Nanobody variants against holo-[acyl-carrier-protein] synthase

The target, bacterial holo-[acyl-carrier-protein] synthase: MIIGIGTDIIEIERVQRSLDKGDKFQNLVYHPDEIKICENNSNTVSSYSGRFAAKEAFLKALGTGWSGNMKISEIIIKNDSKGKPYIEVEGEVRNIVNQMDVRNIHLSISHSKMYATAFVILEK

The starting nanobody, numbered sequentially along its chain: EVQLVESGGGLVQPGGSLRLSCAASGFDFDFYAMSWVRQAPGKGLEWVAVINDRGYLIDYVDSVKGRFTISRDNAKKSLYLQMNSLRAEDTAVYYCARHDFFVGANLGEGIDVRGQGTLVTVSS

All structures and binding outcomes here were predicted by computation, and none came from an experiment.

Variant 1. Phe101Tyr and Phe102Ile changed the binder's CDR3 loop, where Phe101 lay against target Ser18, Lys21, Lys24 and Phe25, and Phe102 against target Phe25 and Phe52. In predicted binding, the advantage went to the incumbent, the best design so far, here the starting nanobody. The variant could not be placed reliably. An added hydroxyl or a branched side chain may have fitted poorly against these helices.

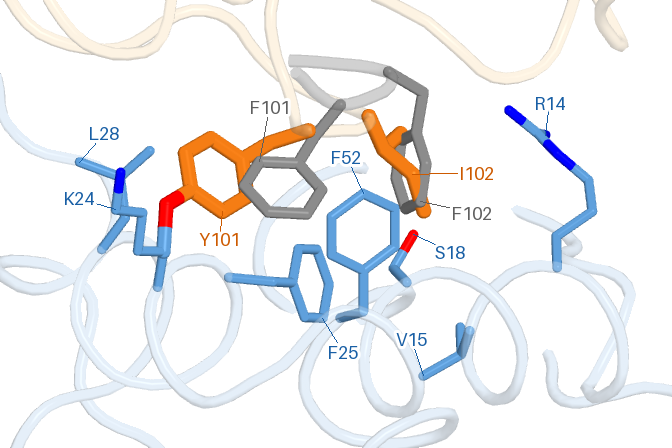
Phe101Tyr and Phe102Ile, with old side chains in gray, new ones in orange and target residues, including Lys24, Phe25 and Phe52, in blue. Dashes in these pictures mark polar contacts in a single prediction; the text follows the consensus of the predictions, so the two can differ.

Variant 2. Asp100Leu replaced a residue with a salt bridge to target Lys24 and a backbone hydrogen bond to Lys21, while Val103Gly removed a side chain resting on target Leu28 and Phe52. The variant was predicted to associate less readily than the incumbent. Its contacts were uncertain, but losing a charge pair and hydrophobic packing together was a plausible cost.

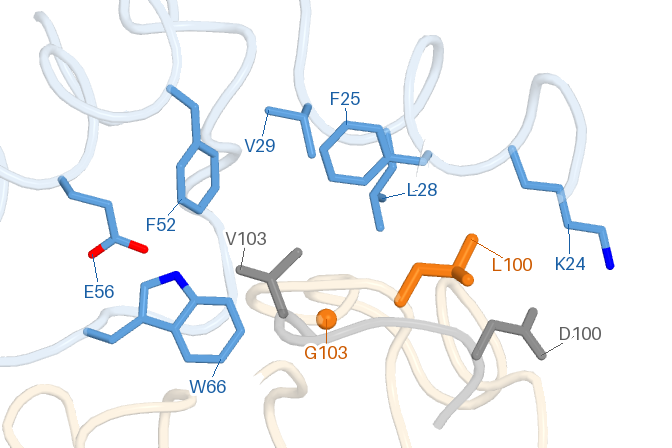
Asp100Leu and Val103Gly near target Lys24, Leu28 and Phe52.

Variant 3. Tyr56Lys and Leu57Val altered CDR2. Binder Tyr56 had hydrogen-bonded to target Glu56 and leaned on it and Lys60, while Leu57 had touched target Leu59 and Trp66. With both applied, computed binding was greatly reduced, and no dependable arrangement emerged. Lysine may have been repelled by target Lys60, and valine may have fallen short of its hydrophobic partners.

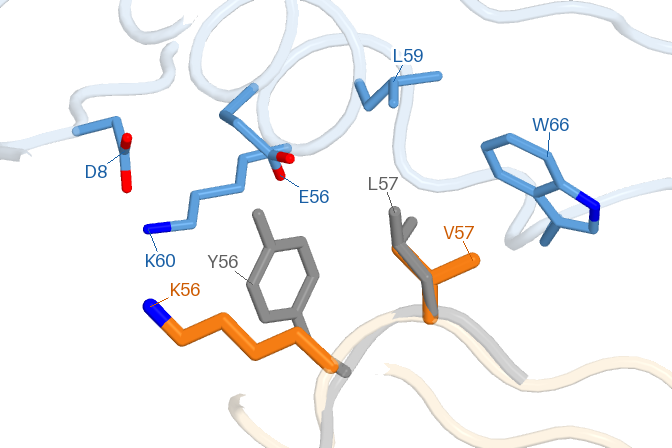
Tyr56Lys and Leu57Val, overlaid on the incumbent's pose, near target Glu56, Leu59, Lys60 and Trp66.

Variant 4. Asp53Gln neutralized a salt-bridge partner of target Arg14, and Phe102Trp enlarged the ring facing target Phe25 and Phe52. With these included, the binder was expected to underperform the incumbent. Its position was unresolved, leaving the missing charge and crowding by tryptophan as possible causes.

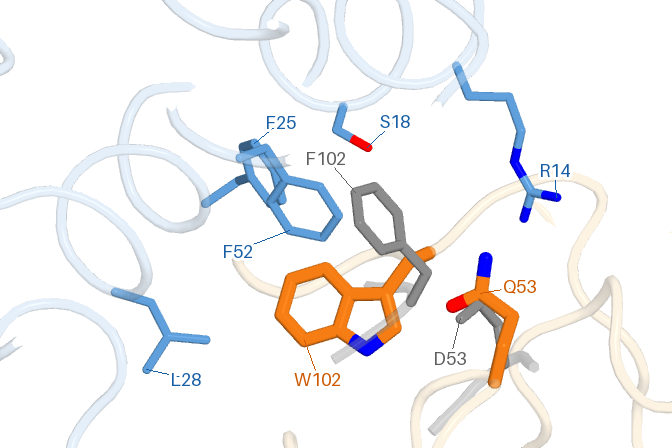
Asp53Gln and Phe102Trp beside target Arg14, Phe25 and Phe52.

Variant 5. Asp30Glu and Phe31Glu changed CDR1, where Asp30 made a backbone hydrogen bond to target Arg14 and Phe31 rested on Arg14 and Arg17. Predicted affinity was roughly retained, and the incumbent stayed. Binder Glu30 had no lasting contact, but Glu31 took over the backbone bond and formed a salt bridge with target Arg17. That pairing may have offset both the lost ring and a new proximity between positive charges, binder Arg54 and target Arg14.

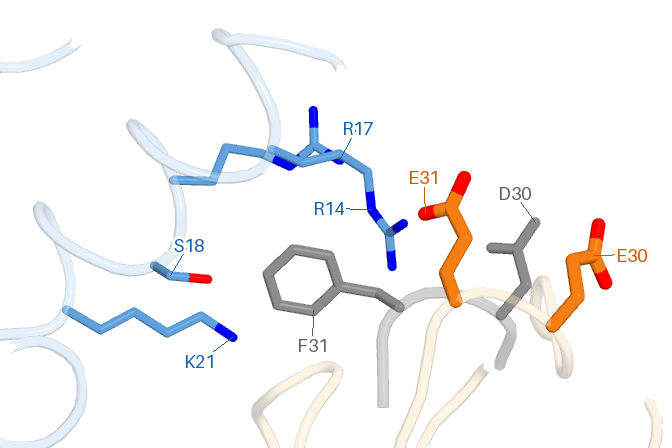
Asp30Glu and Phe31Glu beside target Arg14 and Arg17.

Variant 6. Phe31Lys and Phe102Ile replaced the rings lying on target Arg14 and Arg17 and on target Phe25 and Phe52, respectively. When they were made, modelled binding went down. No trustworthy complex resulted, though lysine beside two arginines suggested repulsion, and isoleucine may have been an awkward shape at 102.

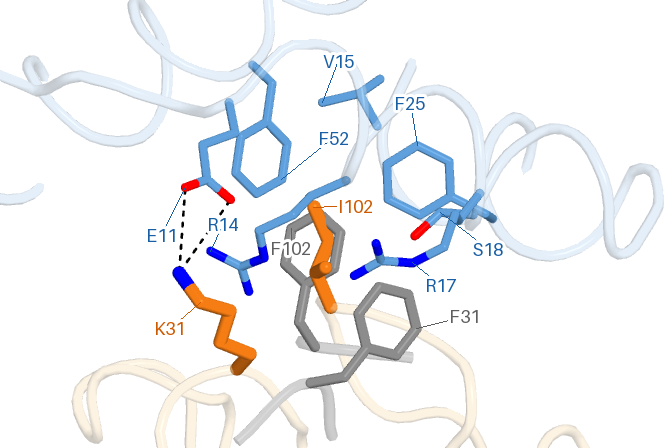
Phe31Lys and Phe102Ile near target Arg14, Arg17, Phe25 and Phe52.

Variant 7. Asp100Glu lengthened the acid that engaged target Lys21 and Lys24, and Phe102Leu replaced the ring against target Phe25 and Phe52. Against the incumbent, the predicted advantage went to the variant. Binder Glu100 kept the backbone bond and salt bridge, and Leu102 kept both aromatic partners, so the contacts did not explain the gain. A subtly better fit at either position was possible. Both mutations were carried forward in the new incumbent.

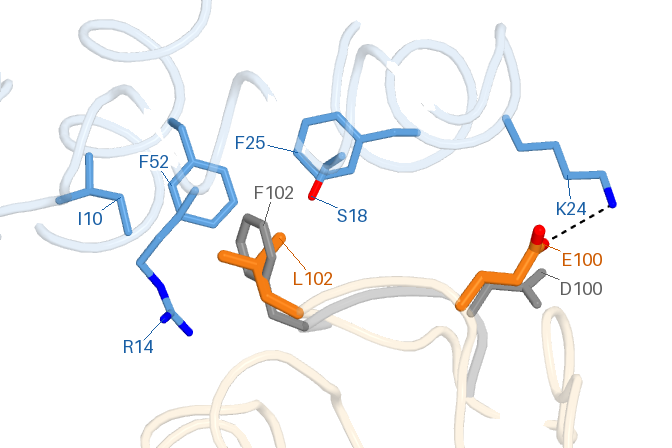
Asp100Glu and Phe102Leu beside target Lys24, Phe25 and Phe52.

Variant 8. Tyr56Phe removed the hydroxyl bonded to target Glu56, and Glu100Gln removed the charge paired with target Lys24. The variant was predicted to associate more readily than the incumbent and replaced it, carrying both mutations forward. Binder Phe56 still lay against target Glu56 and Lys60, and Gln100 kept its backbone bond to target Lys21. Binder Ile58 gained a backbone-to-backbone hydrogen bond with target Trp66, although binder Asp53 now sat near the similarly charged target Glu56. Polar contacts compete with water, so the two surrendered may have been worth less than the new backbone pairing. Neither mutation could be credited alone.

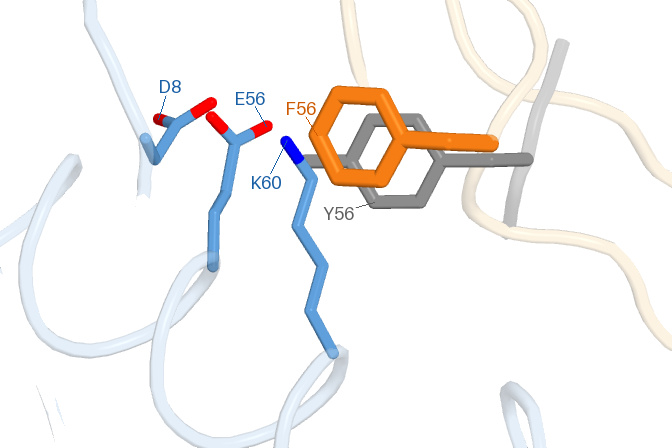
Tyr56Phe beside target Asp8, Glu56 and Lys60.

Variant 9. Phe56Asn replaced the ring on target Glu56 and Lys60, and Leu57Phe enlarged the side chain on target Leu59 and Trp66. With these applied, predicted binding was sharply reduced. Binder Phe57 kept the same partners, but Asn56 only grazed the target, and Asn106 lost its hydrogen bond to the backbone of target Gly68. Lost packing at 56 was a likely cause, though added bulk at 57 could have contributed.

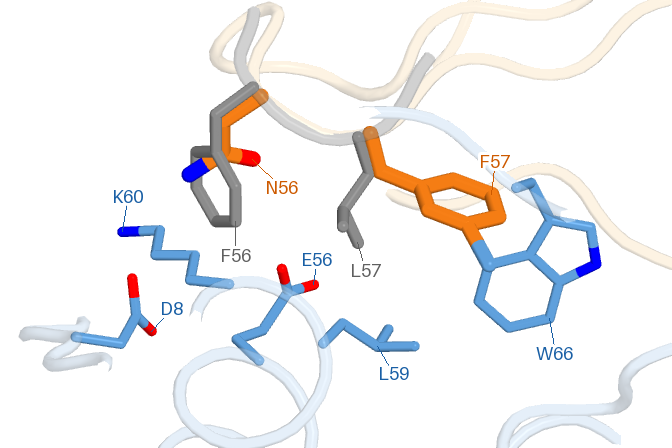
Phe56Asn and Leu57Phe near target Glu56, Leu59, Lys60 and Trp66.

Variant 10. Phe56Lys exchanged that same ring for a positive charge, while Asn106Gln lengthened the amide bonded to target Gly68. With both included, the binder was expected to fall far short of the incumbent. Binder Lys56 merely brushed target Lys60, Gln106 skimmed the target's Trp66 to Asn69 loop, and Ile58 lost its backbone bond. Binder Phe101 gained contact with target Leu28, apparently too little compensation for loosening two sites.

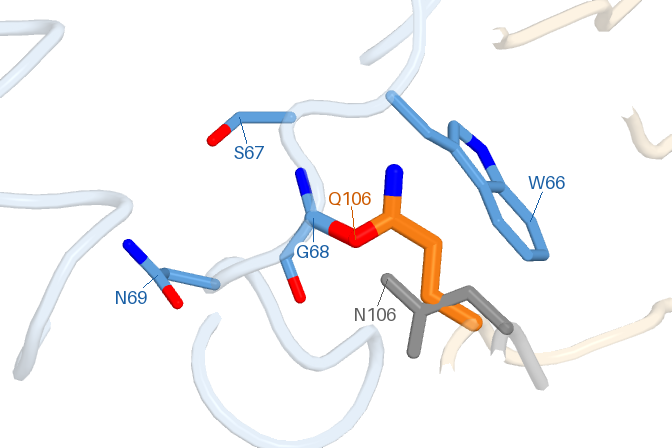
Asn106Gln beside target Trp66, Ser67, Gly68 and Asn69.

Variant 11. Leu57Asn put a polar group where leucine had met target Leu59 and Trp66, and Leu102Gly deleted the side chain on target Phe25 and Phe52. Computed affinity was greatly diminished relative to the incumbent. The variant had no convincing placement, probably because both hydrophobic patches had lost a nonpolar partner.

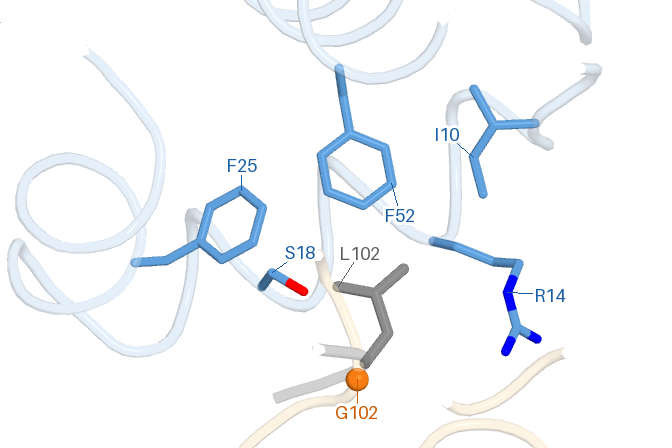
Leu102Gly, overlaid on the incumbent's pose, near target Phe25 and Phe52.

Variant 12. Phe31Asp replaced the ring on target Arg14, Arg17 and Ser18. Arg54Trp replaced an arginine that formed salt bridges with target Asp8 and Glu56 and hydrogen-bonded to the Ile9 backbone. When both were made, modelled binding dropped steeply, leaving no reliable contacts to inspect. Since an acid at 31 had been tolerated in variant 5, losing the arginine's charge network was the likelier cause.

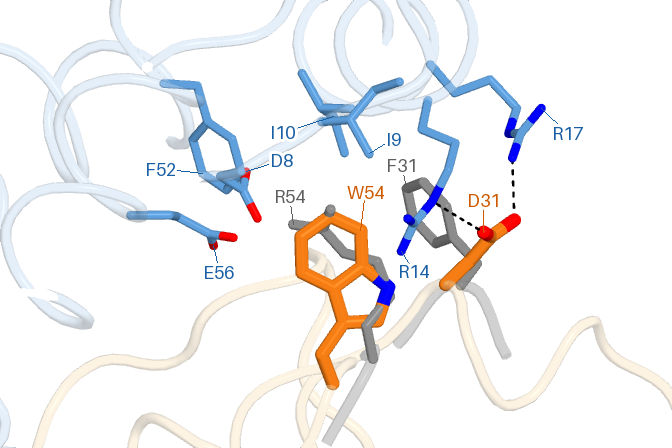
Phe31Asp and Arg54Trp near target Asp8, Ile9, Arg14, Arg17 and Glu56.

Variant 13. Phe101Ile removed the ring set among target Ser18, Lys21, Lys24 and Phe25, and Val103Leu enlarged a residue now only lightly touching target Leu28, Val29 and Phe52. The incumbent held a large advantage in predicted binding. The variant's geometry was uncertain, but isoleucine may have covered the helix less well than a flat ring, or leucine may have lacked room.

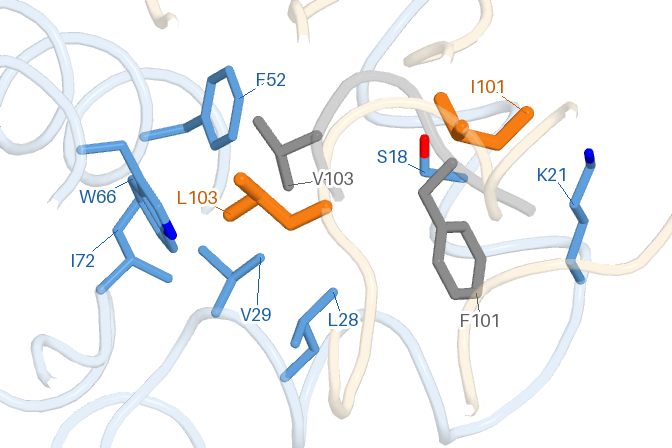
Phe101Ile and Val103Leu, overlaid on the incumbent's pose, near target Ser18, Lys21, Leu28 and Phe52.

Variant 14. Phe31Leu trimmed the side chain on target Arg14, Arg17 and Ser18, and Arg54Ala truncated the one reaching target Asp8, Ile9 and Glu56. The variant was predicted to associate far less readily than the incumbent and could not be positioned with confidence. Alanine, like tryptophan, offered no salt bridges, again implicating binder Arg54, although position 31 had changed both times.

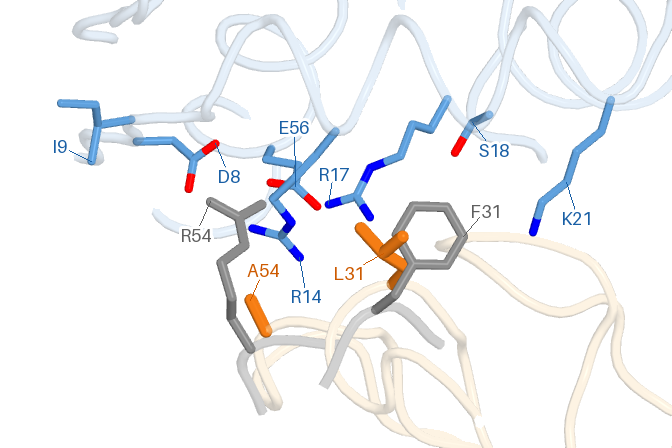
Phe31Leu and Arg54Ala near target Asp8, Arg14, Arg17 and Glu56.

Variant 15. Gln100Leu changed a residue with a backbone bond to target Lys21, and Phe101Leu changed the ring spanning the target helix from Ser18 to Phe25. With these applied, computed binding was much reduced, and the bound arrangement was unclear. A backbone bond need not depend on the side chain, so suspicion fell mainly on losing Phe101, as also happened in variant 13.

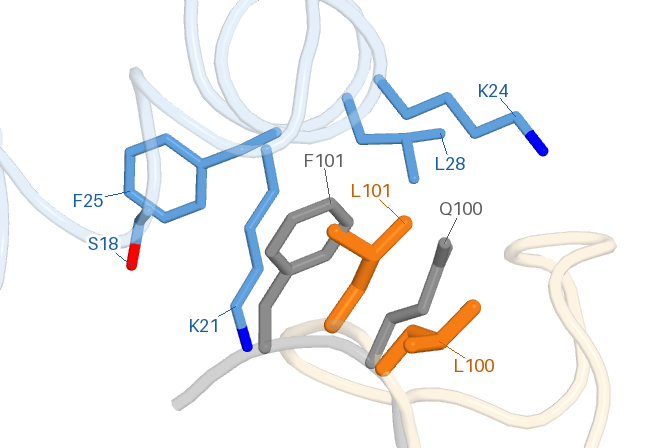
Gln100Leu and Phe101Leu beside target Ser18, Lys21, Lys24 and Phe25.

Variant 16. Asp59Pro replaced a residue that touched target Trp66 and Ser67 and bonded to the Gly68 backbone, while Leu102Ile reshaped the contact with target Phe25 and Phe52. With both included, the binder was expected to trail the incumbent. Binder Ile102 kept its partners, but Pro59 retained only target Trp66, and binder Ile58 and Asn106 lost their hydrogen bonds to that loop. These losses probably outweighed new contacts, including a hydrogen bond from binder Asn52 to target Glu56. Isoleucine may also have contributed, as suspected in variants 1 and 6.

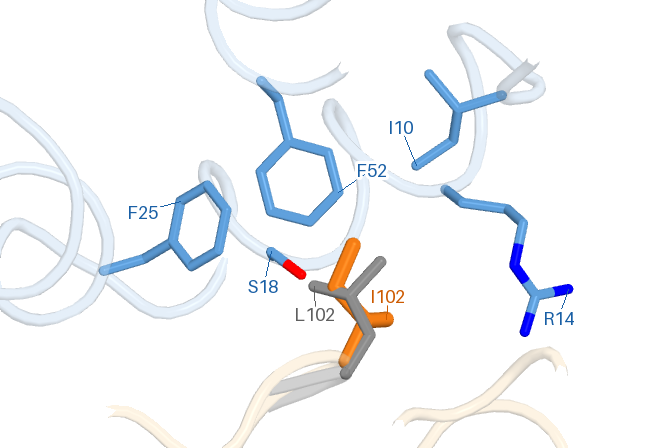
Leu102Ile beside target Phe25 and Phe52.

Variant 17. Phe31Ile replaced the ring on target Arg14, Arg17 and Ser18, and Gly104Tyr added a ring where glycine had scarcely reached target Trp66. Predicted affinity was greatly diminished relative to the incumbent. Binder Tyr104 settled against target Trp66, but Ile58 lost its backbone bond there. Binder Ile31 lost target Ser18, and Phe101 lost target Ser18 and Lys21. The added bulk may have displaced established contacts, though its effect was not isolated.

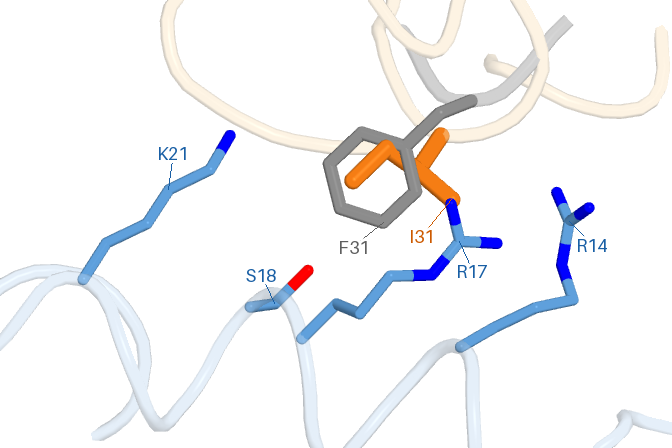
Phe31Ile near target Arg14, Arg17 and Ser18.

The best design overall was variant 8, which differed from the start by Tyr56Phe, Asp100Gln and Phe102Leu. It was predicted to bind far better than the starting nanobody, with moderate confidence in its modelled interface.

Its sequence: EVQLVESGGGLVQPGGSLRLSCAASGFDFDFYAMSWVRQAPGKGLEWVAVINDRGFLIDYVDSVKGRFTISRDNAKKSLYLQMNSLRAEDTAVYYCARHQFLVGANLGEGIDVRGQGTLVTVSS

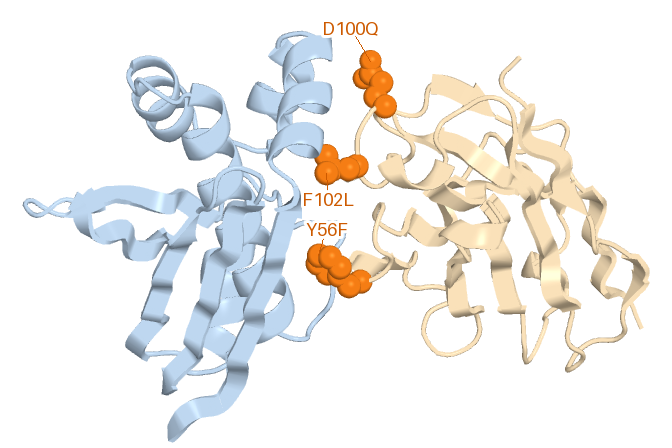
The whole final complex, with the target in pale blue, the binder in pale orange and the Tyr56Phe, Asp100Gln and Phe102Leu side chains as orange spheres.

Because mutations came in pairs, each position's preference remained an inference. The predictions favored hydrophobic side chains at four binder positions: phenylalanine at 101 along the target's Ser18 to Phe25 helix, leucine at 102 against target Phe25 and Phe52, phenylalanine at 56 against target Glu56 and Lys60, and leucine at 57 against target Leu59 and Trp66.

Around these, they favored keeping binder Arg54 for target Asp8 and Glu56, binder Asp53 for target Arg14, and hydrogen bonds from binder Ile58, Asp59 and Asn106 to the backbone of the target's Trp66 to Gly68 loop. Binder position 100 needed no charge, and position 31 accepted glutamate in place of phenylalanine, at least alongside Asp30Glu.

The predictions disfavored variants with lysine or asparagine at 56, replacements for Arg54 or Phe101, isoleucine, tryptophan or glycine at 102, proline at 59, or added bulk at 103 or 104. Overall, they favored modest changes that preserved hydrophobic coverage and backbone hydrogen bonds together.